# A two-helix minibinder against an archaeal RNA 2',3'-cyclic phosphodiesterase

The binder covered a stretch of β-strands and neighboring loops on the RNA 2',3'-cyclic phosphodiesterase of a Candidatus Bathyarchaeota archaeon. This surface mixed aromatic side chains with charged ones, many of them arginines and lysines. The 69-residue binder laid its first helix across the site, with its second helix alongside.

Target sequence: MVRCFIAVDVHGEAVEEGVLEVQERLRTLDVKFTFVEPGKMHITLKFLGEISDSMIEEVRRSIGDLSFPPFNLRFRGLGVFPDPNRPRVIWIGVSEGGDELSKLAGKLDDALRRLGFPREARGFKPHLTIARVKRGGGAALSKVVQEYRLKDFGESKVESVKLKRSILTPEGPIYTTLHEWKASQE

Starting binder: MEESEIEEEDLALANSIFREELDEYQEFERVVFRRGSTDREDKEELREMAEFVEEFARALLEFERRNRQ

Folding the sequences together gives this model.
């Protein structure tokens, strides 16, 4: 049994530099964070939970050839969830490419329904988590969020969708790609 | 009055963040219990994550009930 999910990786020099800038700004606060390493950033399209090796193969087979053209994601704005007074997740928004991600998530929901994976009844809207709050928050965090509310983080090209395994270690998560669906020309 | 609630225009975003955090909680819970950790800090963090996930799940359900007509 291994924990798996289906995601797109987020990479790109501008996005990584912008995320690092914000993370360094957050480090100046009297708040304890766990930061997402820029090289490990991704947007999850489908959570699979803990599944067997045989279910991993069923997932791959049920999805088959996932057909989609390559597209760009553009990131803009810093948010905190649920709010600065009780912060848990620091994220950046997707200003372009979100519809394409939502279509992919819908295709995955459709393909995997018969295997018992529920659809997202409350909807899907992409975001990119860059930090999680362990302790603290308040006005200082709210100020940083407002400072970056309209920041343009740049683009990341989506050229594949990946089935990943996750193992949490004391040093953080380790992701392994179990399968990759590459984008193809239209 | 009661404004720690999920706003209507953000339901899909709130759900996407919740699903991610639920997944994080479940993985951490598995590691803590199945790897035999008795560390007080691990137990405290697990409790805090569980509390957040539970409160958020309730907020989502309340939003749905409030907007169901």
């Amino acid at each position: 049994m291994v924990r798996c999910f289906i995601a797109v990786d987020v990479h790109g020099e501008a996005v990584e530099e912008g995320v690092l800038e914000v993370q360094e700004r957050l480090r100046t606060l009297d708040v304890k964070f766990t930061f997402v390493e820029p090289g490990k950033m991704h947007i999850t399209l489908k959570f699979l939970g803990e599944i067997s090796d045989s279910m991993i193969e069923e997932v791959r087979r049920s999805i088959g050839d996932l057909s989609f053209p390559p597209f760009n994601l553009r990131f803009r704005g810093l948010g905190v969830f649920p709010d600065p007074n009780r912060p848990r997740v620091i994220w950046i928004g997707v200003s372009e490419g979100g519809d394409e991600l939502s279509k992919l998530a819908g295709k995955l929901d459709d393909a995997l329904r018969r295997l018992g994976f529920p659809r997202e009844a409350r909807g899907f809207k992409p975001h990119l988590t860059i930090a999680r709050v362990k302790r603290g928050g308040g006005a200082a965090l709210s100020k940083v969020v407002q400072e970056y509310r309209l920041k343009d983080f740049g683009e990341s090209k989506v050229e594949s969708v990946k089935l990943k395994r996750s193992i949490l270690t004391p040093e953080g998560p380790i992701y392994t790609t179990l399968h990759e669906w590459k984008a193809s020309q239209e | 009055m009661e404004e720690s609630e999920i706003e209507e225009e953000d339901l899909a975003l709130a759900n996407s963040i919740f699903r991610e955090e639920l997944d994080e909680y479940q993985e951490f819970e598995r590691v803590v219990f199945r790897r035999g950790s008795t560390d007080r800090e691990d137990k405290e963090e697990l409790r805090e994550m569980a509390e957040f996930v539970e409160e958020f799940a309730r907020a989502l359900l309340e939003f749905e009930r409030r907007n169901r007509q």

Every structure and effect described here was computed, and none was measured. Each round applied a set of substitutions to the baseline, meaning the best design up to that point, and compared the variant with it.

Round 1. Our calculations indicated that E24F/E27Q/E48A was neutral toward complex formation. In helix 1, F24 still lay against target R132 and also reached target L168. Q27 kept the glutamate's packing on target R3 and L168, while its hydrogen bonding moved from the backbone of L168 to target S166. Position 48, in helix 2, only grazed the target before and after. Small gains may have been offset elsewhere, since binder A14 lost its packing on target F81 and binder R19 its packing on target E120. The starting design remained the baseline.

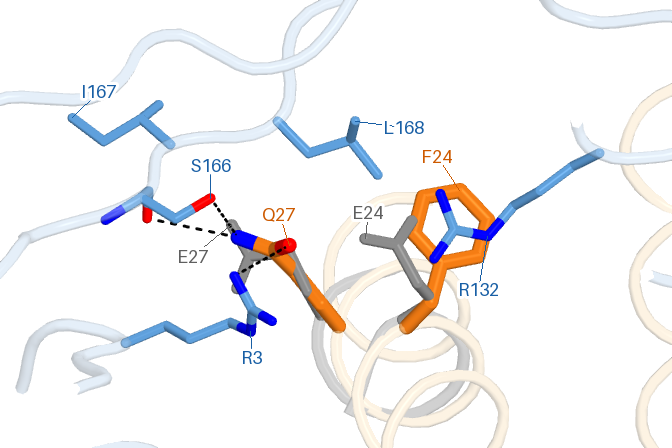
E27Q and E24F near target R3, R132, S166 and L168, with old side chains in gray, new ones in orange and target residues in blue. Here and below, any dashes link polar atoms that lie close in one sampled model; the text goes by what most predictions agree on, which may be fewer bonds.

Round 2. Helix 2 received F52L/E55S/E64Q, and the predicted outcome was a decline in binding. F52 had rested on target F81, P82 and R88, whereas the smaller leucine reached only R88. S55 traded a salt bridge with target R86 for a hydrogen bond to R88, and Q64 gave up both packing and a salt bridge with target R122. Removing two acids that paired with arginines was a plausible cause, though it could not be separated from the loss of the ring.

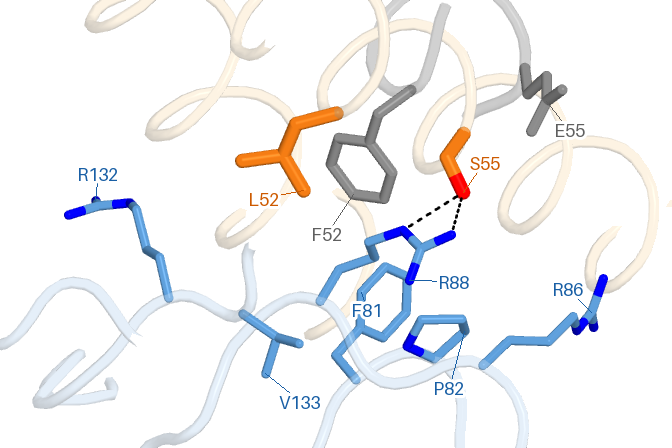
F52L and E55S with target F81, P82, R86 and R88.

Round 3. Of the baseline and the A12S/N15D/L60F variant, the better predicted binder was the baseline. N15, in helix 1, had hydrogen-bonded to target E120 and the backbone of target G123. Aspartate lost both bonds and kept only the packing on target R122, probably because it lacks the amide's hydrogen donor and shares the charge of E120. S12 no longer packed on target G123, and F60 in helix 2 only brushed R122, where leucine had made steady contact. All three substitutions loosened contacts with the same target loop.

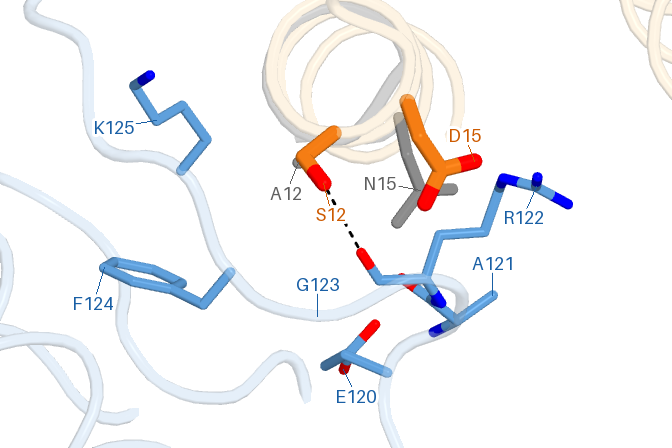
A12S and N15D beside the target loop from E120 to K125.

Round 4. The A14G/E20S/E55R mutant looked like a large step backward in predicted binding. E20, midway along helix 1, had hydrogen-bonded to target H127 and T129 and formed a salt bridge with target R132. Serine, short and uncharged, retained only the packing on target F47. R55 replaced the salt bridge to target R86 with two positive charges close together, and G14 largely lost touch with target F81. The broken network at position 20 was a likely contributor, as were the repulsion and glycine's poor helix-forming tendency.

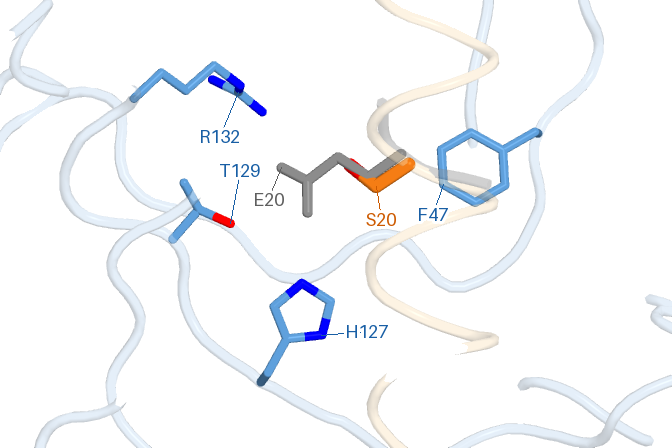
E20S with target F47, H127, T129 and R132.

Round 5. Relative to the baseline, S16F/Q26M was predicted to be detrimental to binding. In helix 1, S16 had hydrogen-bonded to the backbone of target K125. Phenylalanine could not, and instead packed on target F47, E120 and F124. Around it, binder N15 lost its bond to target G123, R19 its packing on target E120, and D23 its packing on target F47, which suggested that the ring crowded its neighbors. Position 26 went from no steady contact to a faint one with target R3.

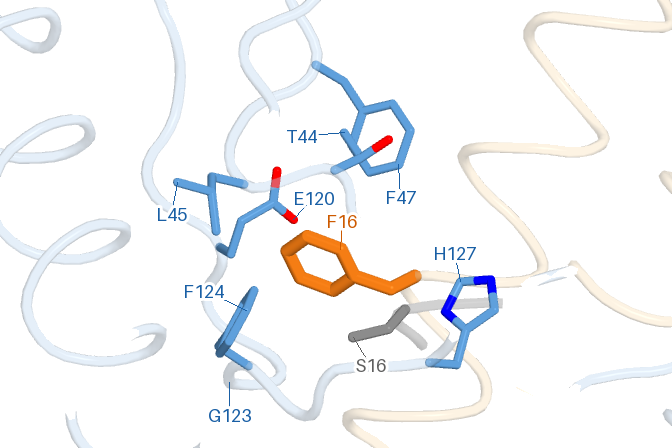
S16F among target residues including F47, E120, F124 and H127.

Round 6. After E20P/E24K/R30S, all in helix 1, the binder was expected to hold the target more loosely than the baseline did. P20 kept the contact with target F47 but none of the polar bonds to target H127, T129 and R132, and proline also tends to disrupt a helix. K24 brought a positive charge close to R132. S30 kept a hydrogen bond to target E50 in place of the arginine's salt bridge. New hydrogen bonds from binder Q26 to target R3 and from binder E27 to target S166 evidently did not compensate.

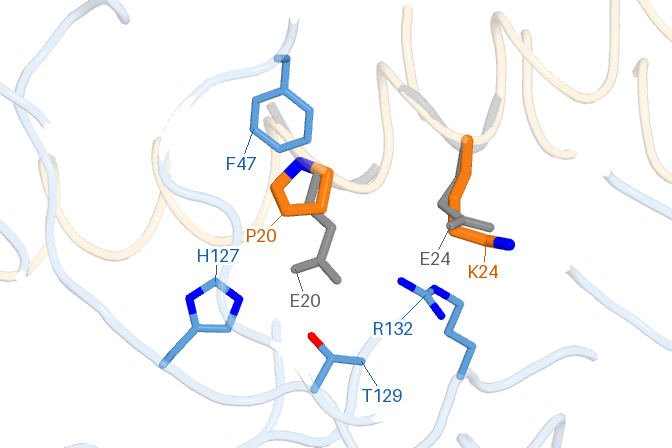
E20P and E24K with target F47, H127, T129 and R132.

Round 7. The calculations indicated that F28I/E45L disfavored complex formation. F28, toward the end of helix 1, had packed on target L168, which the shorter isoleucine hardly reached. In helix 2, leucine at position 45 lost the glutamate's salt bridge to target K134 and found no replacement. Binder D23 also stopped packing on target R3. Either the hydrophobic contact or the charge pair could have accounted for the decline.

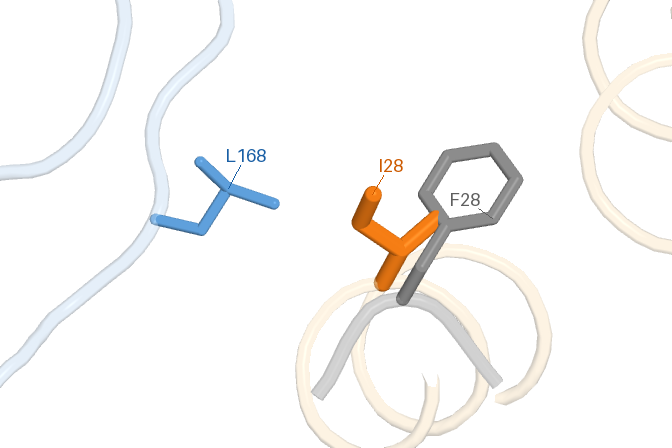
F28I next to target L168.

Round 8. With R19A/R30G/F56W, the outcome for predicted binding was a steep decline. The variant could not be placed on the target with confidence, so its contacts were unknown. In the baseline, R19 had packed on target F47 and paired with target E120, R30 had paired with target E50, and F56 in helix 2 had rested on target F81. Removing two salt bridges, putting glycine into a helix and enlarging an interface ring could each have contributed.

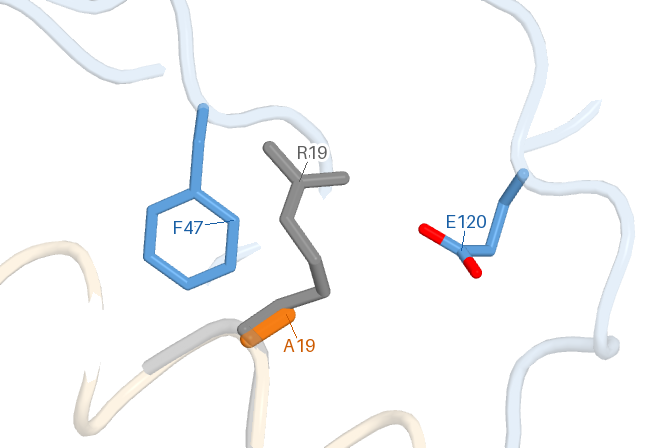
The R19A site with target F47 and E120.

Round 9. Between the baseline and the A12G/Q26E/K43V variant, the prediction favored the baseline. The methyl group of A12 had packed on target G123, while glycine made only faint contacts along the target loop from R122 to K125. Positions 26 and 43 had no steady target contact in either design. Binder D23 and E64 also lost packing on target R3 and R122, respectively. Position 12 offered the most direct explanation, although effects on the binder's own fold could not be excluded.

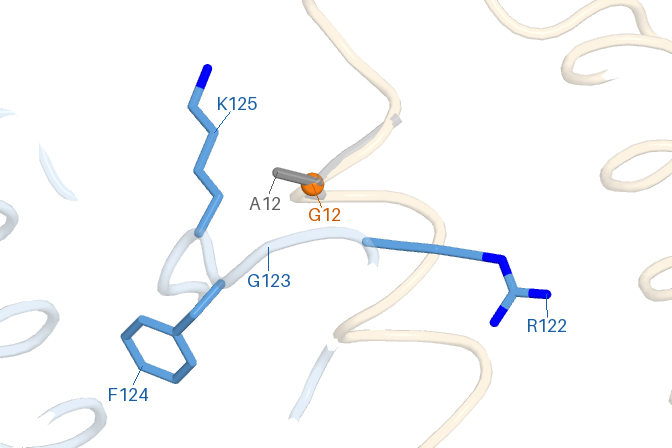
A12G beside target R122, G123, F124 and K125.

Round 10. In the model, the I17W/E27Q mutant looked like a major setback, and no reliable bound arrangement emerged. I17, in helix 1, had fitted among target F81, V89, W91 and H127, a largely hydrophobic pocket that was probably too tight for tryptophan. E27Q had been tolerated alongside other substitutions in round 1, which made I17W the stronger suspect without isolating it.

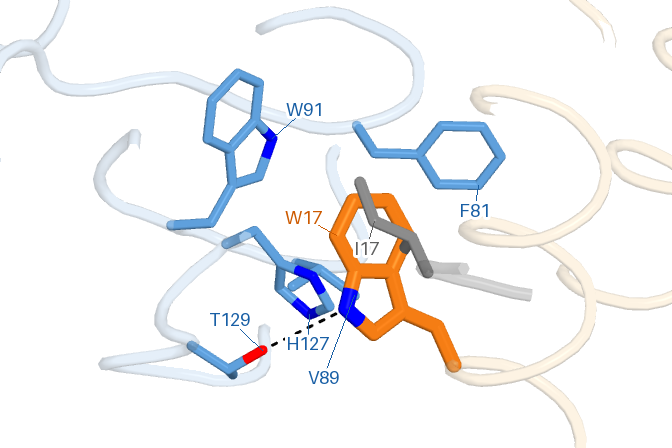
The I17W site with target F81, V89, W91, H127 and T129.

Round 11. A12I/S16T was predicted to be neutral for binding relative to the baseline. I12 extended the alanine's packing from target G123 to F124 and K125. T16 kept a hydroxyl and the hydrogen bond to the target K125 backbone, and it added packing on F124 and K125. However, binder N15 lost its bond to target G123, and binder E21 its packing on target R132. The loop seemed to accept modestly larger side chains without rewarding them, and the starting design stayed as the baseline.

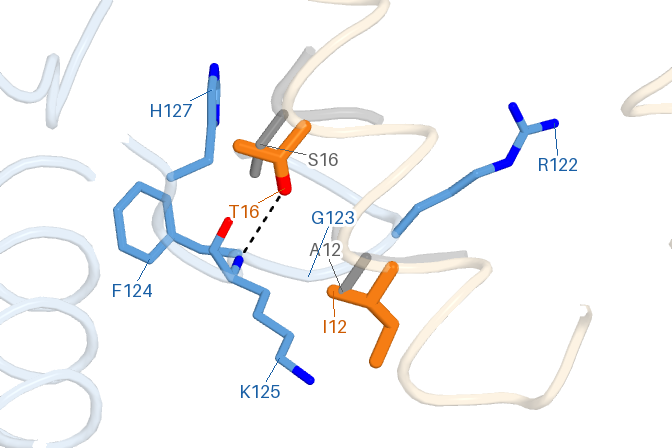
A12I and S16T with target R122 to K125 and H127.

Round 12. With L11S/E20V/E45R in place, the binder's modeled hold on the target was looser than the baseline's. S11, early in helix 1, scarcely touched target R122, on which leucine had packed. V20 only skimmed target F47, H127 and R132, and R45 lost the salt bridge to target K134. Serine, proline and valine at position 20 had all erased the same polar network, and each belonged to a poorer variant. That pattern pointed to a need for glutamate, though other substitutions were always present.

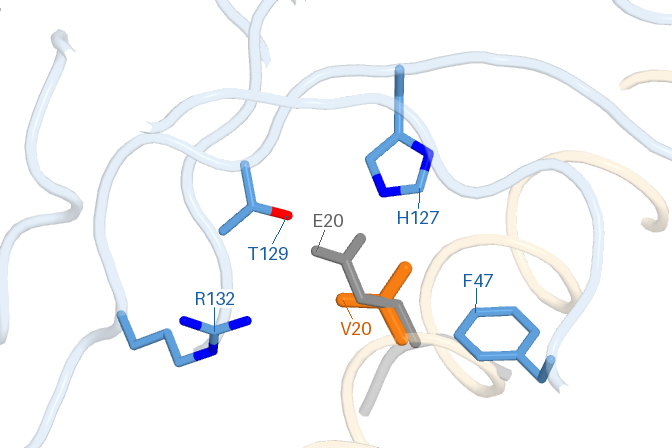
E20V with target F47, H127, T129 and R132.

Round 13. By our calculations, L11D/E51I disfavored formation of the complex. D11 still packed on target R122 and gained a salt bridge with it, while position 51 in helix 2 made no steady target contact before or after. These contacts did not explain the decline. An exposed salt bridge may have been worth less than leucine's nonpolar surface, or isoleucine may have suited helix 2 poorly.

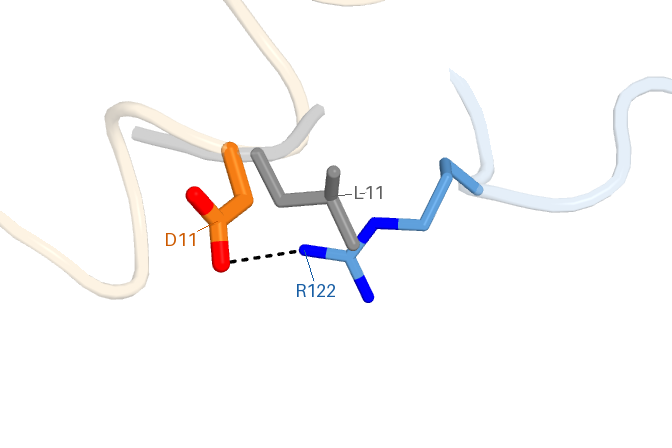
L11D next to target R122.

Round 14. The binder was given R19F/F52E/E64D, and predicted binding fell sharply. F19 still packed on target F47 and E120 but could not form the arginine's salt bridge. E52 touched only target R88, losing the ring's contacts with target F81 and P82. The shorter D64 kept its salt bridge to target R122 but no longer packed on it. A new salt bridge between binder E24 and target R132 did not rescue the variant. As in round 8, a large drop accompanied the removal of R19, consistent with an important pairing to E120.

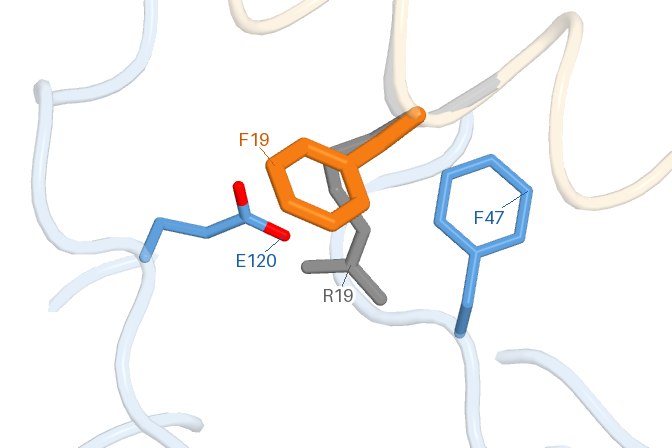
R19F with target F47 and E120.

Round 15. Of the baseline and the S16Q/D23F/N67L variant, the better predicted binder was the variant. D23, in helix 1, had touched target R3 and F47 and formed a salt bridge with R3. Phenylalanine gave up that bridge but packed on both residues and reached target F5 and Y175, suggesting that this aromatic patch suited a ring better than an acid. Q16 kept the bond to the target K125 backbone and added packing on target F124, K125 and H127. Position 67, near the binder's C-terminus, had no steady contact either way. All three substitutions were carried into the new baseline.

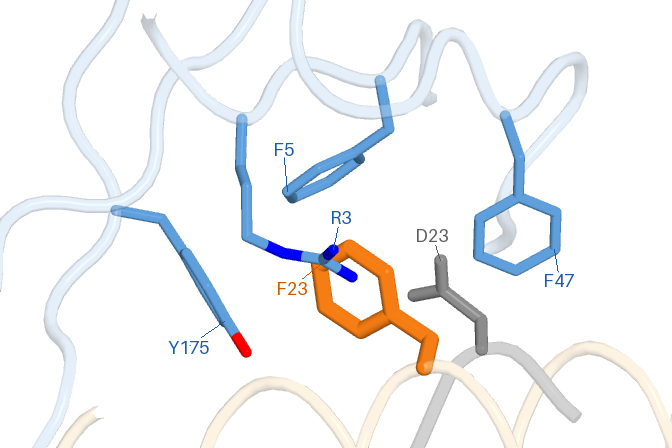
D23F with target R3, F5, F47 and Y175.

Round 16. Against this baseline, the Q16S/F52Q mutant looked like an improvement in predicted binding. The restored serine shed the glutamine's packing but kept the bond to target K125. Three contacts lost in round 15 returned: binder N15 with the target G123 backbone, binder I17 with target W91, and binder R19 with target E120. The smaller residue may have let helix 1 settle, although a few other contacts lapsed, including binder A14 with target F81. F52 had by then been packing only on target R88, and glutamine hydrogen-bonded to that residue instead. Both substitutions were kept, and the reversion showed that S16Q was not needed to surpass the start.

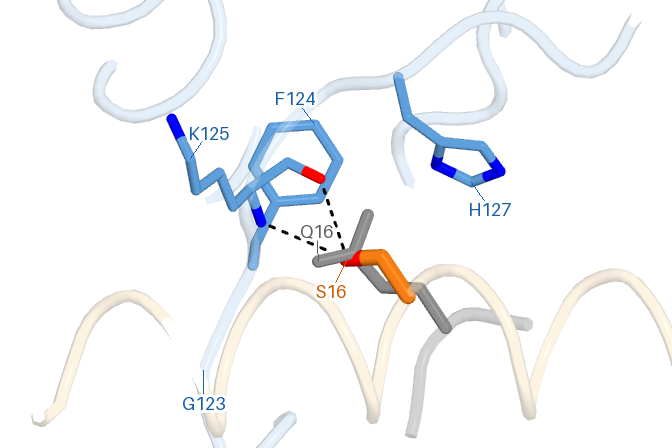
Q16S with target G123, F124, K125 and H127.

Round 17. Compared with the updated baseline, E2K/D10M/E27Q was predicted to be detrimental. Positions 2 and 10 had no steady target contact in either design. E27 by now formed a salt bridge with target R3, hydrogen-bonded to target S166 and packed on target P173. Glutamine kept the S166 bond and packed on R3 but lost the other two interactions, and binder F23 lost touch with target Y175. The charge at position 27 may have mattered more than in round 1 because D23 was no longer there to pair with R3.

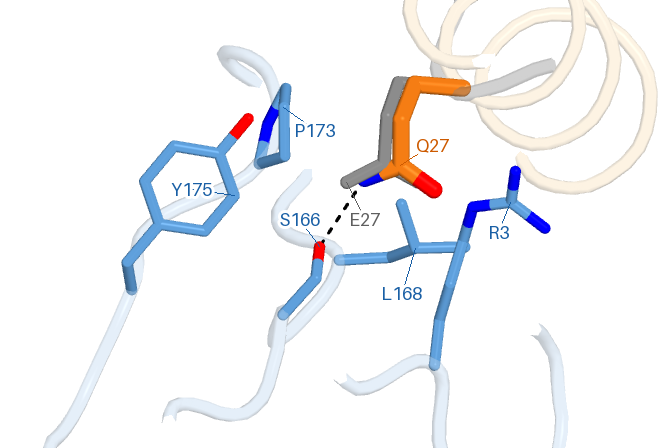
E27Q with target R3, S166, L168, P173 and Y175.

Round 18. After E2K/S4P, the binder was expected to hold the target about as tightly as the baseline did. Both positions lay in the binder's N-terminal loop and made no steady target contact before or after. The result also made E2K a less likely cause of the decline in round 17. Neither substitution was kept.

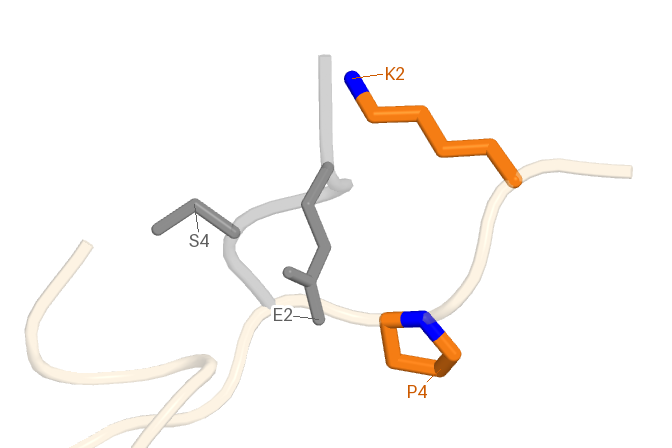
E2K and S4P, with the old binder laid onto the new pose and no target residue close enough to be drawn.

The best design overall came from round 16 and differed from the start by D23F/F52Q/N67L. Its interface was modeled with confidence, and its predicted binding was far better than that of the starting design.

Final binder: MEESEIEEEDLALANSIFREELFEYQEFERVVFRRGSTDREDKEELREMAEQVEEFARALLEFERRLRQ

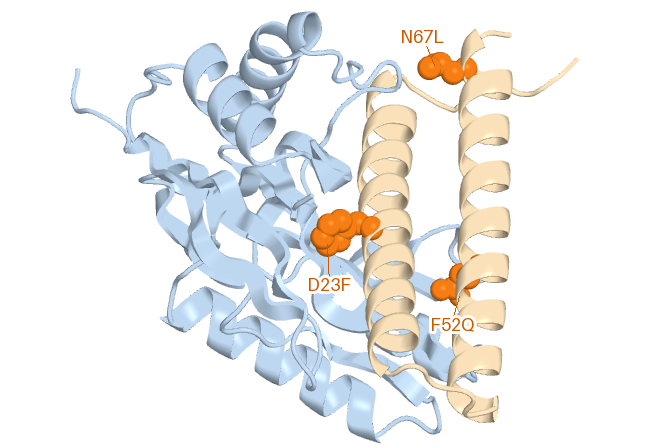
The whole final complex, with the target in pale blue, the binder in pale orange and the side chains that differ from the start as orange spheres.

Because substitutions came in groups, the preferences of single positions remained inferences. The predictions favored a first helix that alternated hydrophobic anchors with well-matched polar groups. Binder L13 and I17 supplied aliphatic packing around target W91 and H127, and F23 covered target R3, F5, F47 and Y175. Binder E20 bonded to target H127, T129 and R132, R19 paired with target E120, and E27 took over the pairing with target R3. Along the target loop from E120 to K125, the predictions favored leucine at binder position 11, alanine or isoleucine at 12, an amide at 15 and a small hydrogen-bonding residue at 16.

On helix 2, the favored design kept acids at positions 45, 55 and 64 facing target K134, R86 and R122, along with F56 against target F81 and a glutamine at 52 bonded to target R88. The predictions argued against large rings at binder positions 16 and 17, glycine or proline in the contacting helix, positive charges beside target R86 or R132, and the loss of R19 or E20. Added contacts or salt bridges did not reliably improve predicted binding; the favored design reached more of the aromatic patch while keeping the central polar network intact.